Designing a Minibinder Against Tse2

The target is a bacterial Tse2 ADP-ribosyltransferase toxin domain-containing protein.

Target sequence: MPRLFRAMKEGEGGLPEEGESARTLGIRPGIDVPVNTPEELFRPGQGGLSVSPDDPLNFPMFRRPPEYQGVGKDQVWTITAAELEPDLAYRPDPTSARHGFIEPARPMTLADYQRALARTRGLWRKATPAAAKRRDSNDA

Starting minibinder sequence: GYSEAEKEKIRENAEELKEILEEKLPNASPEAIEEYKKEAEAVYKNQMGGVEIDKSGYSLAELKTFIADFIEYLEDLLQ

Nothing here was measured: every structure and every effect on binding is a computed prediction.

Is predicted binding gained or reduced with Phe66→Lys/Phe70→Tyr/Glu72→Pro, all in the binder's third helix? Both phenylalanines rest on the target's Phe62, and Phe66 also on its Pro60. Glu72 lies against the target's Ser21 and Ala22, hydrogen-bonds to the Ala22 backbone and forms a salt bridge with Arg28.

Greatly reduced, and the binder finds no reliable placement. A charge in a hydrophobic patch and a proline in a helix are both plausible causes, but this variant cannot separate them.

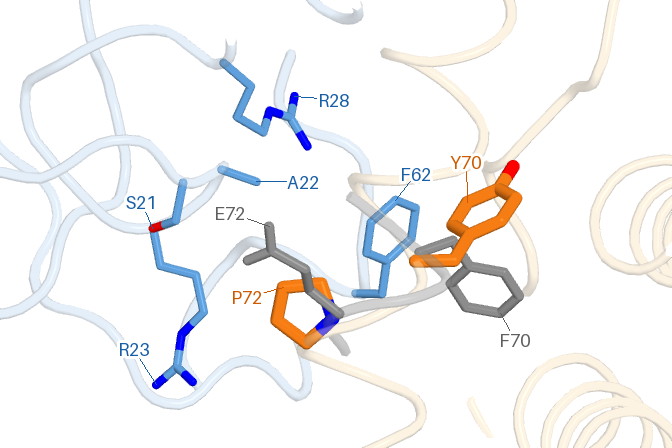
Glu72→Pro and Phe70→Tyr near the target's Ala22, Arg28 and Phe62, with old side chains gray, new ones orange and target residues blue. Dashes in these pictures mark polar contacts in a single prediction; only those that persist from model to model count as bonds in the text.

Back on the starting design, does Thr65→Asp reduce the binder's predicted affinity? This third-helix threonine hydrogen-bonds to the target's Asp32.

Yes, affinity seems to decrease. The aspartate pairs with the target's Arg28 but also sits close to Asp32, and repulsion there probably outweighs the gain. The binder's Asp54 and Lys64 lose their bonds to the target too.

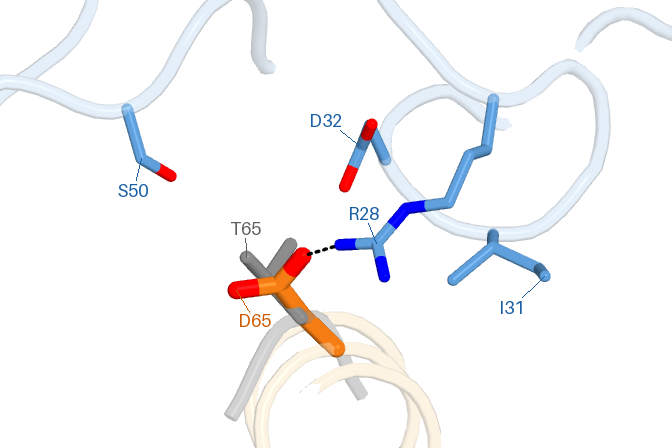
Thr65→Asp among the target's Arg28, Ile31, Asp32 and Ser50.

Is the Asp69→Thr variant expected to bind worse? From the third helix, Asp69 nestles against the target's Ala22, Phe62 and Arg63 and makes salt bridges with Arg28 and Arg63.

Yes, far worse, with no trustworthy docked structure. Threonine cannot balance the arginines' charge, and since this swap comes alone, it points to Asp69 as an anchor.

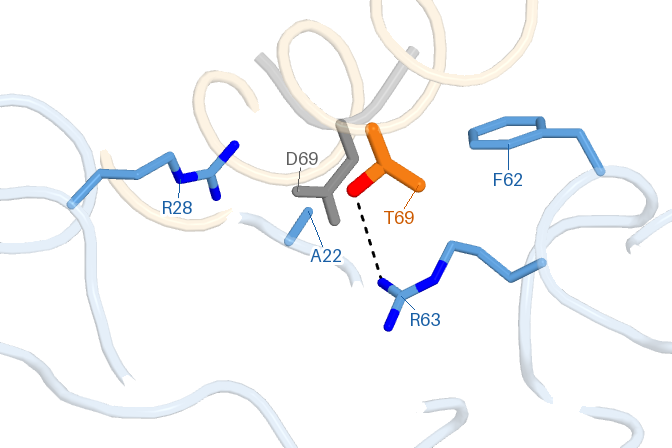
Asp69→Thr with the target's Ala22, Arg28, Phe62 and Arg63.

Does Asp76→Lys favour predicted binding or disfavour it? Near the end of the same helix, Asp76 is paired with the target's Arg23.

It disfavours it. The lysine puts positive charge beside Arg23, presumably turning attraction into repulsion. The starting design remains the best so far.

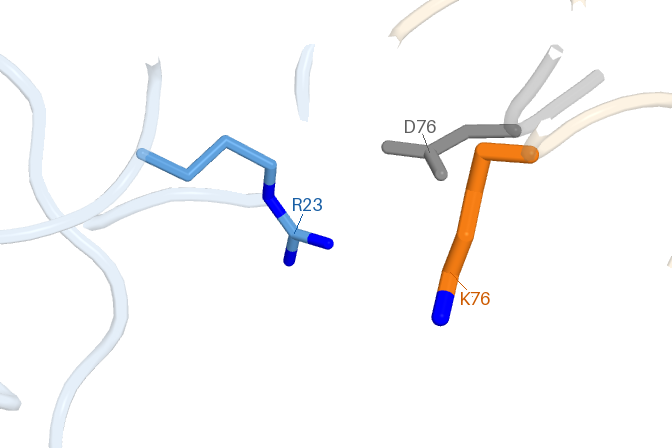
Asp76→Lys beside the target's Arg23.

Is modelled binding gained or reduced with Val51→Phe/Lys55→Arg/Glu72→Asn? In the binder's loop before the third helix, Val51 touches the target's Met61, while Lys55 has no lasting contact. Glu72 holds the target's Ala22 and Arg28.

Sharply reduced, and where the binder sits becomes uncertain. Asparagine cannot keep the salt bridge and phenylalanine may crowd Met61, though neither can be blamed individually.

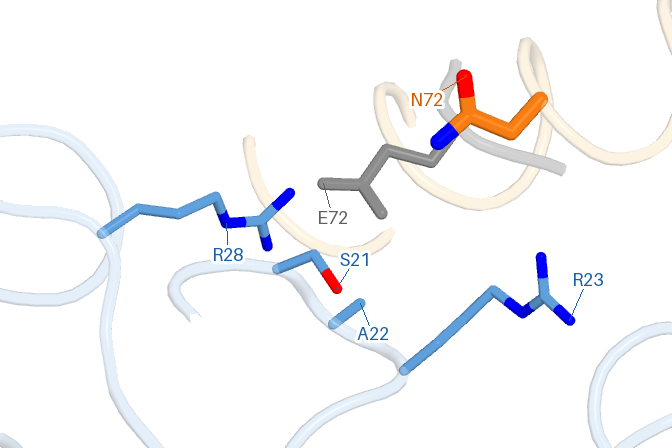
Glu72→Asn with the target's Ser21, Ala22, Arg23 and Arg28.

Does Ser59→Arg reduce the computed affinity? This loop serine hydrogen-bonds to the target's Asp93 and, through a backbone hydrogen bond, to Thr95.

No, affinity seems to increase. The arginine forms a salt bridge with Asp93 and lays its long side chain along the target's Pro94 and Thr95. Complementary charge and added packing likely explain the gain, and this becomes the best design so far.

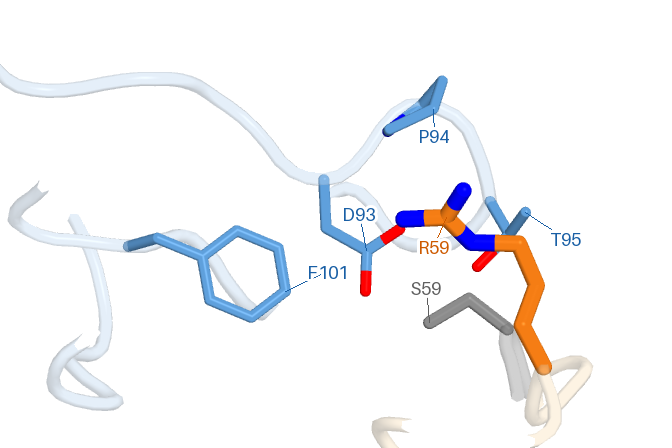
Ser59→Arg with the target's Asp93, Pro94, Thr95 and Phe101.

Building on that, is the Lys55→Leu/Arg59→Ser/Lys64→Arg variant predicted to bind worse? Lys55 makes no regular contact, and Arg59 has its bridge to the target's Asp93. Lys64, in the third helix, hydrogen-bonds to the backbone of the target's Gly30 and leans on Ile31.

No, far better. The restored Ser59 hydrogen-bonds to Asp93 and touches Thr95, Arg64 bonds to the Ile31 backbone, and Leu55 has no steady partner. Elsewhere, the binder's Tyr44 gains a hydrogen bond to the target's Met61 backbone, its Ile53 meets Pro60, and its Glu62 bonds to Ser96. Its Thr65 lets go of Asp32 and its Tyr73 of Val71, while its Asp69 no longer sits near Asp32.

The binder appears to have settled differently. Only Leu55 and Arg64 differ from the start, but their contributions cannot be separated, and nothing shows that serine beats arginine at position 59. All three swaps are carried forward as the best design so far.

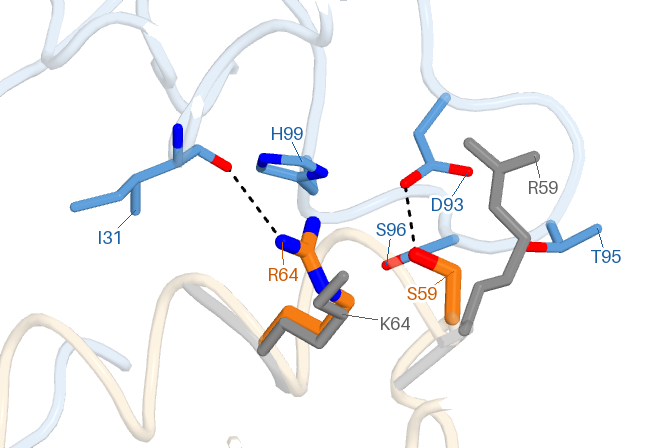
Arg59→Ser and Lys64→Arg near the target's Ile31, Asp93 and Thr95, with the old binder laid onto the new pose.

Does Glu52→Lys favour binding in the model or disfavour it? This loop glutamate has no consistent partner on the target.

It disfavours it. Lys52 makes a backbone-to-backbone hydrogen bond with Ala140, the target's last residue, and the binder's Tyr44 and Val51 meet the neighbouring Asp139, while its Ser59 slips off Thr95. Chain ends are often mobile, so these new contacts may be worth little, but they do not clearly explain the decline.

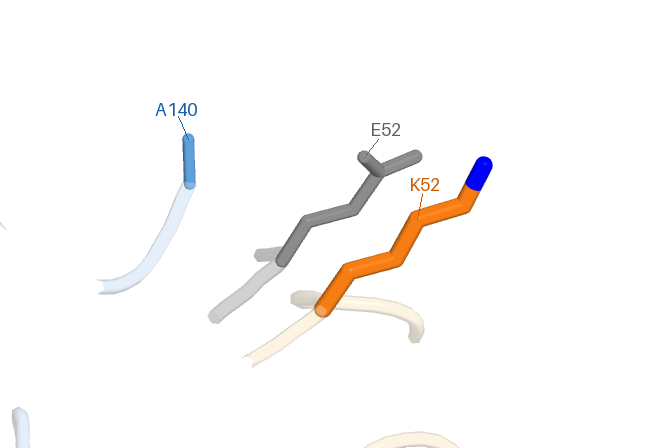
Glu52→Lys beside the target's Ala140.

Is predicted binding gained or reduced with Met48→Trp/Glu62→Ser/Thr65→Asp? The binder's loop residue Met48 only grazes the target's Met61, Phe62 and Val71. Its third-helix Glu62 bonds to the target's Ser96 and rests on His99, close to Asp93, and its Thr65 just brushes Arg28 and Ser50.

Reduced by a wide margin. Yet Trp48 now presses on Met61, Phe62 and Val71, Ser62 hydrogen-bonds to Asp93 and His99, and Asp65 bonds to Ser50 and Arg63 and touches Phe101. Added contacts evidently guarantee nothing. Asp65 is again beside the target's Asp32, which makes it a suspect, though the other swaps may share the cost.

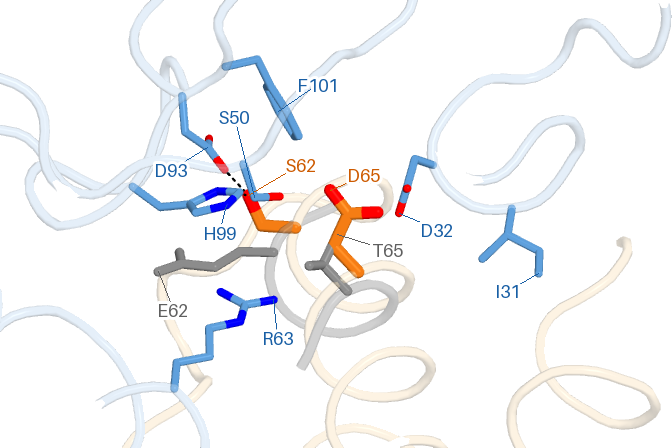
Thr65→Asp and Glu62→Ser with the target's Asp32, Ser50, Arg63, Asp93, His99 and Phe101.

Does Ser59→Asp reduce the expected affinity? The binder's serine hydrogen-bonds to the target's Asp93 and lies against Thr95.

Yes, affinity seems to decrease. Aspartate now faces aspartate, and the binder's Glu62 loses the target's Ser96, although a few contacts form elsewhere. Serine and arginine can each donate a hydrogen bond to Asp93, whereas another acid probably repels it.

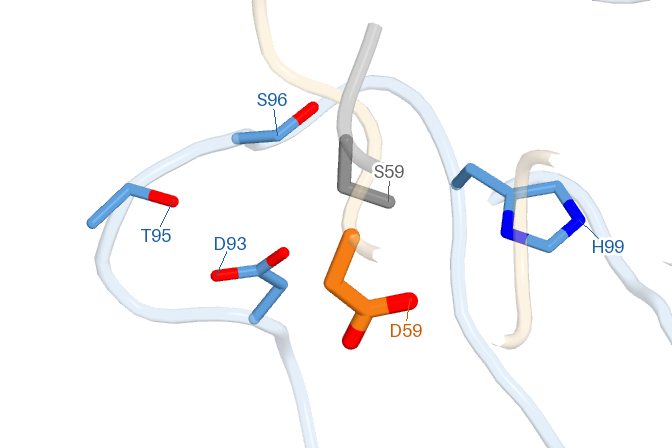
Ser59→Asp with the target's Asp93, Thr95, Ser96 and His99.

Is the Ile53→Trp variant predicted to bind worse? This loop isoleucine sits against the target's Pro60.

Yes, much worse. Tryptophan reaches both Pro60 and the target's Phe62, but the binder's Tyr44 and Val51 lose their hold on Met61, and its Phe66 comes off Phe62. The large ring seems to displace neighbours that already fit.

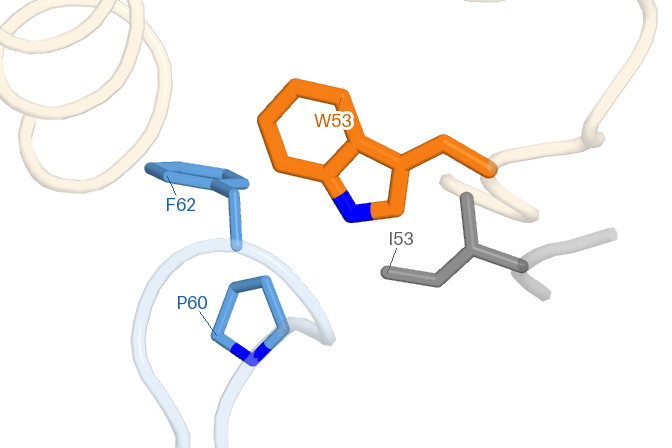
Ile53→Trp against the target's Pro60 and Phe62.

Does Ala61→Ile/Glu72→Asp/Tyr73→Leu, all in the third helix, favour modelled binding or disfavour it? The binder's Ala61 skims the target's Asp93, His99 and Phe101, its Glu72 engages Ala22 and Arg28, and its Tyr73 rests on the target's Phe62.

It strongly disfavours it. Asp72 and Leu73 keep their predecessors' partners, but Ile61 brushes different target residues, Asp32, Gln46 and Gly47. The binder's Tyr44 and Val51 release Met61, and its Ser59 releases Asp93. This suggests a shifted fit, with no single swap shown to be responsible.

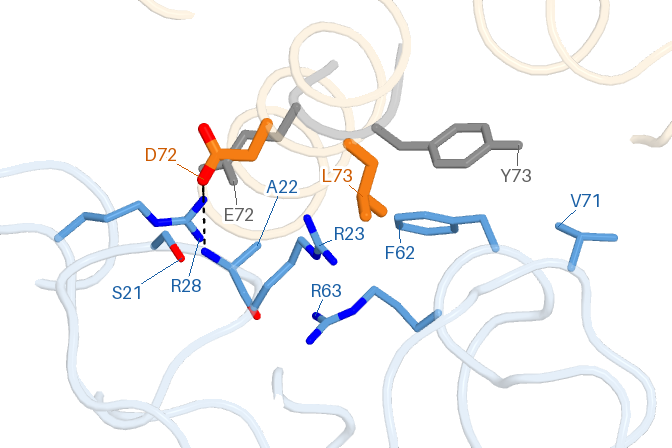
Glu72→Asp and Tyr73→Leu near the target's Ala22, Arg28 and Phe62.

Is computed binding gained or reduced with Phe66→Val? The binder's ring lies across the target's Pro60 and Phe62.

Heavily reduced. Valine touches the same residues, but the binder's Tyr44 loses its hydrogen bond to the target's Met61. A small branched side chain probably fills this space less well and is less suited to a helix, so being hydrophobic seems not to be enough.

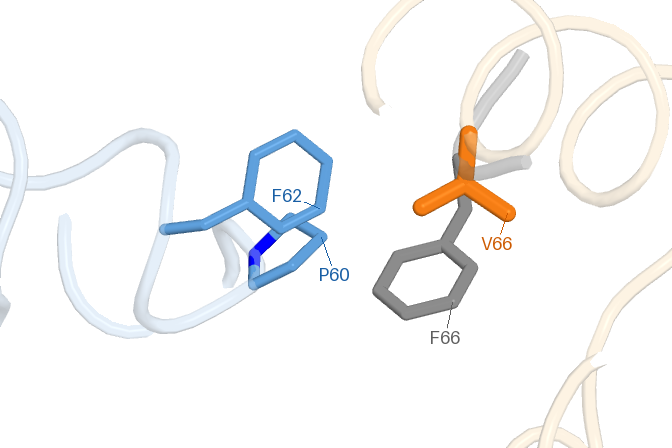
Phe66→Val against the target's Pro60 and Phe62.

Does Glu72→His reduce the predicted affinity? The glutamate rests on the target's Ala22, hydrogen-bonds to its backbone and pairs with Arg28.

Yes, affinity seems to fall steeply. Histidine gives up all of this and merely lies against the target's Arg23. With no accompanying swaps, the loss suggests that the carboxylate matters here, as it may have in the earlier proline and asparagine variants.

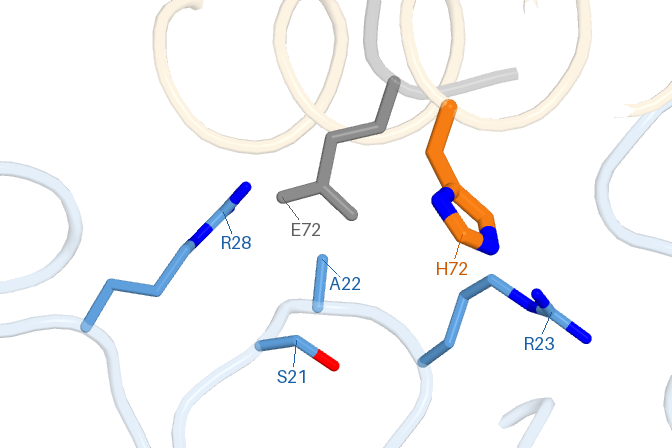
Glu72→His with the target's Ser21, Ala22, Arg23 and Arg28.

Is the Glu39→Arg/Val51→Arg/Arg64→Leu variant expected to bind worse? Glu39, in the binder's second helix, has no steady contact. Val51 touches the target's Met61, and Arg64 bonds to the backbone of the target's Ile31.

Yes, far worse. Arg39 likewise finds no partner, Arg51 still meets Met61, Leu64 hardly reaches Ile31, and the binder's Ser59 leaves Thr95. The lost hydrogen bond and a charge against methionine are both reasonable explanations, but they cannot be told apart.

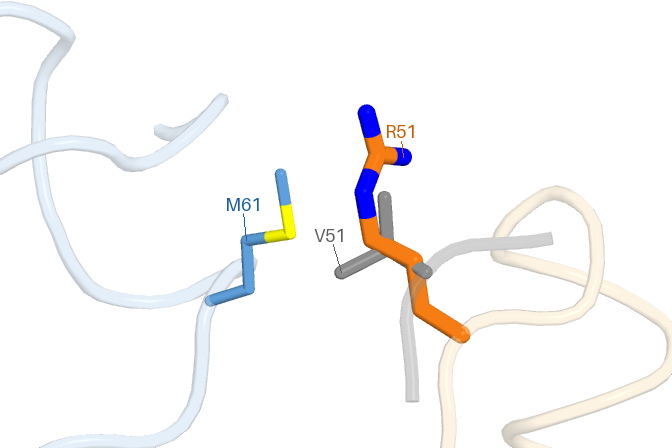
Val51→Arg beside the target's Met61.

Does Tyr44→Leu/Ala68→Glu/Tyr73→Lys favour predicted binding or disfavour it? Tyr44 in the second helix and Tyr73 in the third both contact the target's Phe62, and Tyr44 also bonds to the Met61 backbone. The binder's Ala68 lightly touches the target's Arg28 and Ile31.

It disfavours it severely, leaving no dependable model of the complex. Removing both rings from around Phe62 is a likely cause, though Glu68 may contribute.

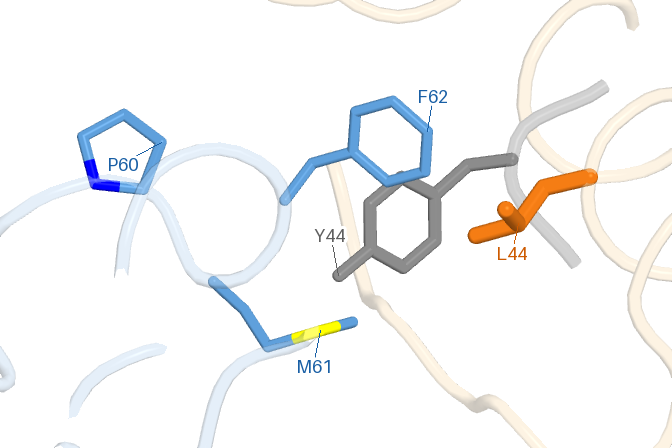
Tyr44→Leu with the target's Pro60, Met61 and Phe62.

The best design overall is therefore the starting binder with Lys55→Leu/Lys64→Arg. It is predicted to bind far better than the start, through a confidently modelled interface.

Final sequence: GYSEAEKEKIRENAEELKEILEEKLPNASPEAIEEYKKEAEAVYKNQMGGVEIDLSGYSLAELRTFIADFIEYLEDLLQ

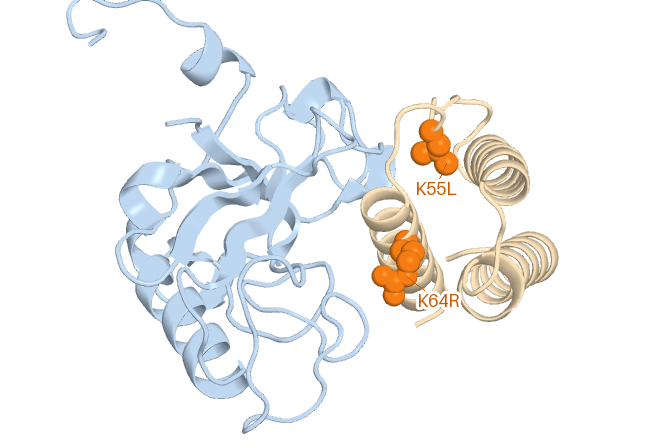
The whole final complex, with the target pale blue, the binder pale orange and the side chains that differ from the start as orange spheres.

So what does this target want from a binder? The predictions favour a close hydrophobic fit around its Pro60, Met61 and Phe62, supplied by the binder's aromatic Tyr44, Phe66, Phe70 and Tyr73 and its smaller Val51 and Ile53. Single swaps support a large ring at 66 and modest bulk at 53, while the others were changed only in combination.

They also favour acids facing the target's arginines, above all the binder's Asp69 against Arg28 and Arg63 and its Glu72 against Arg28. Binder position 59 suits a hydrogen-bond donor, serine or arginine, for the target's Asp93. Arg64, which reaches the target's Ile31 backbone, is best kept together with Leu55.

The predictions argue against acids at binder positions 59 and 65, near the target's Asp93 and Asp32, and against lysine at 76, near its Arg23, or at 52. They also warn against adding bulk that wins new contacts at the expense of existing ones.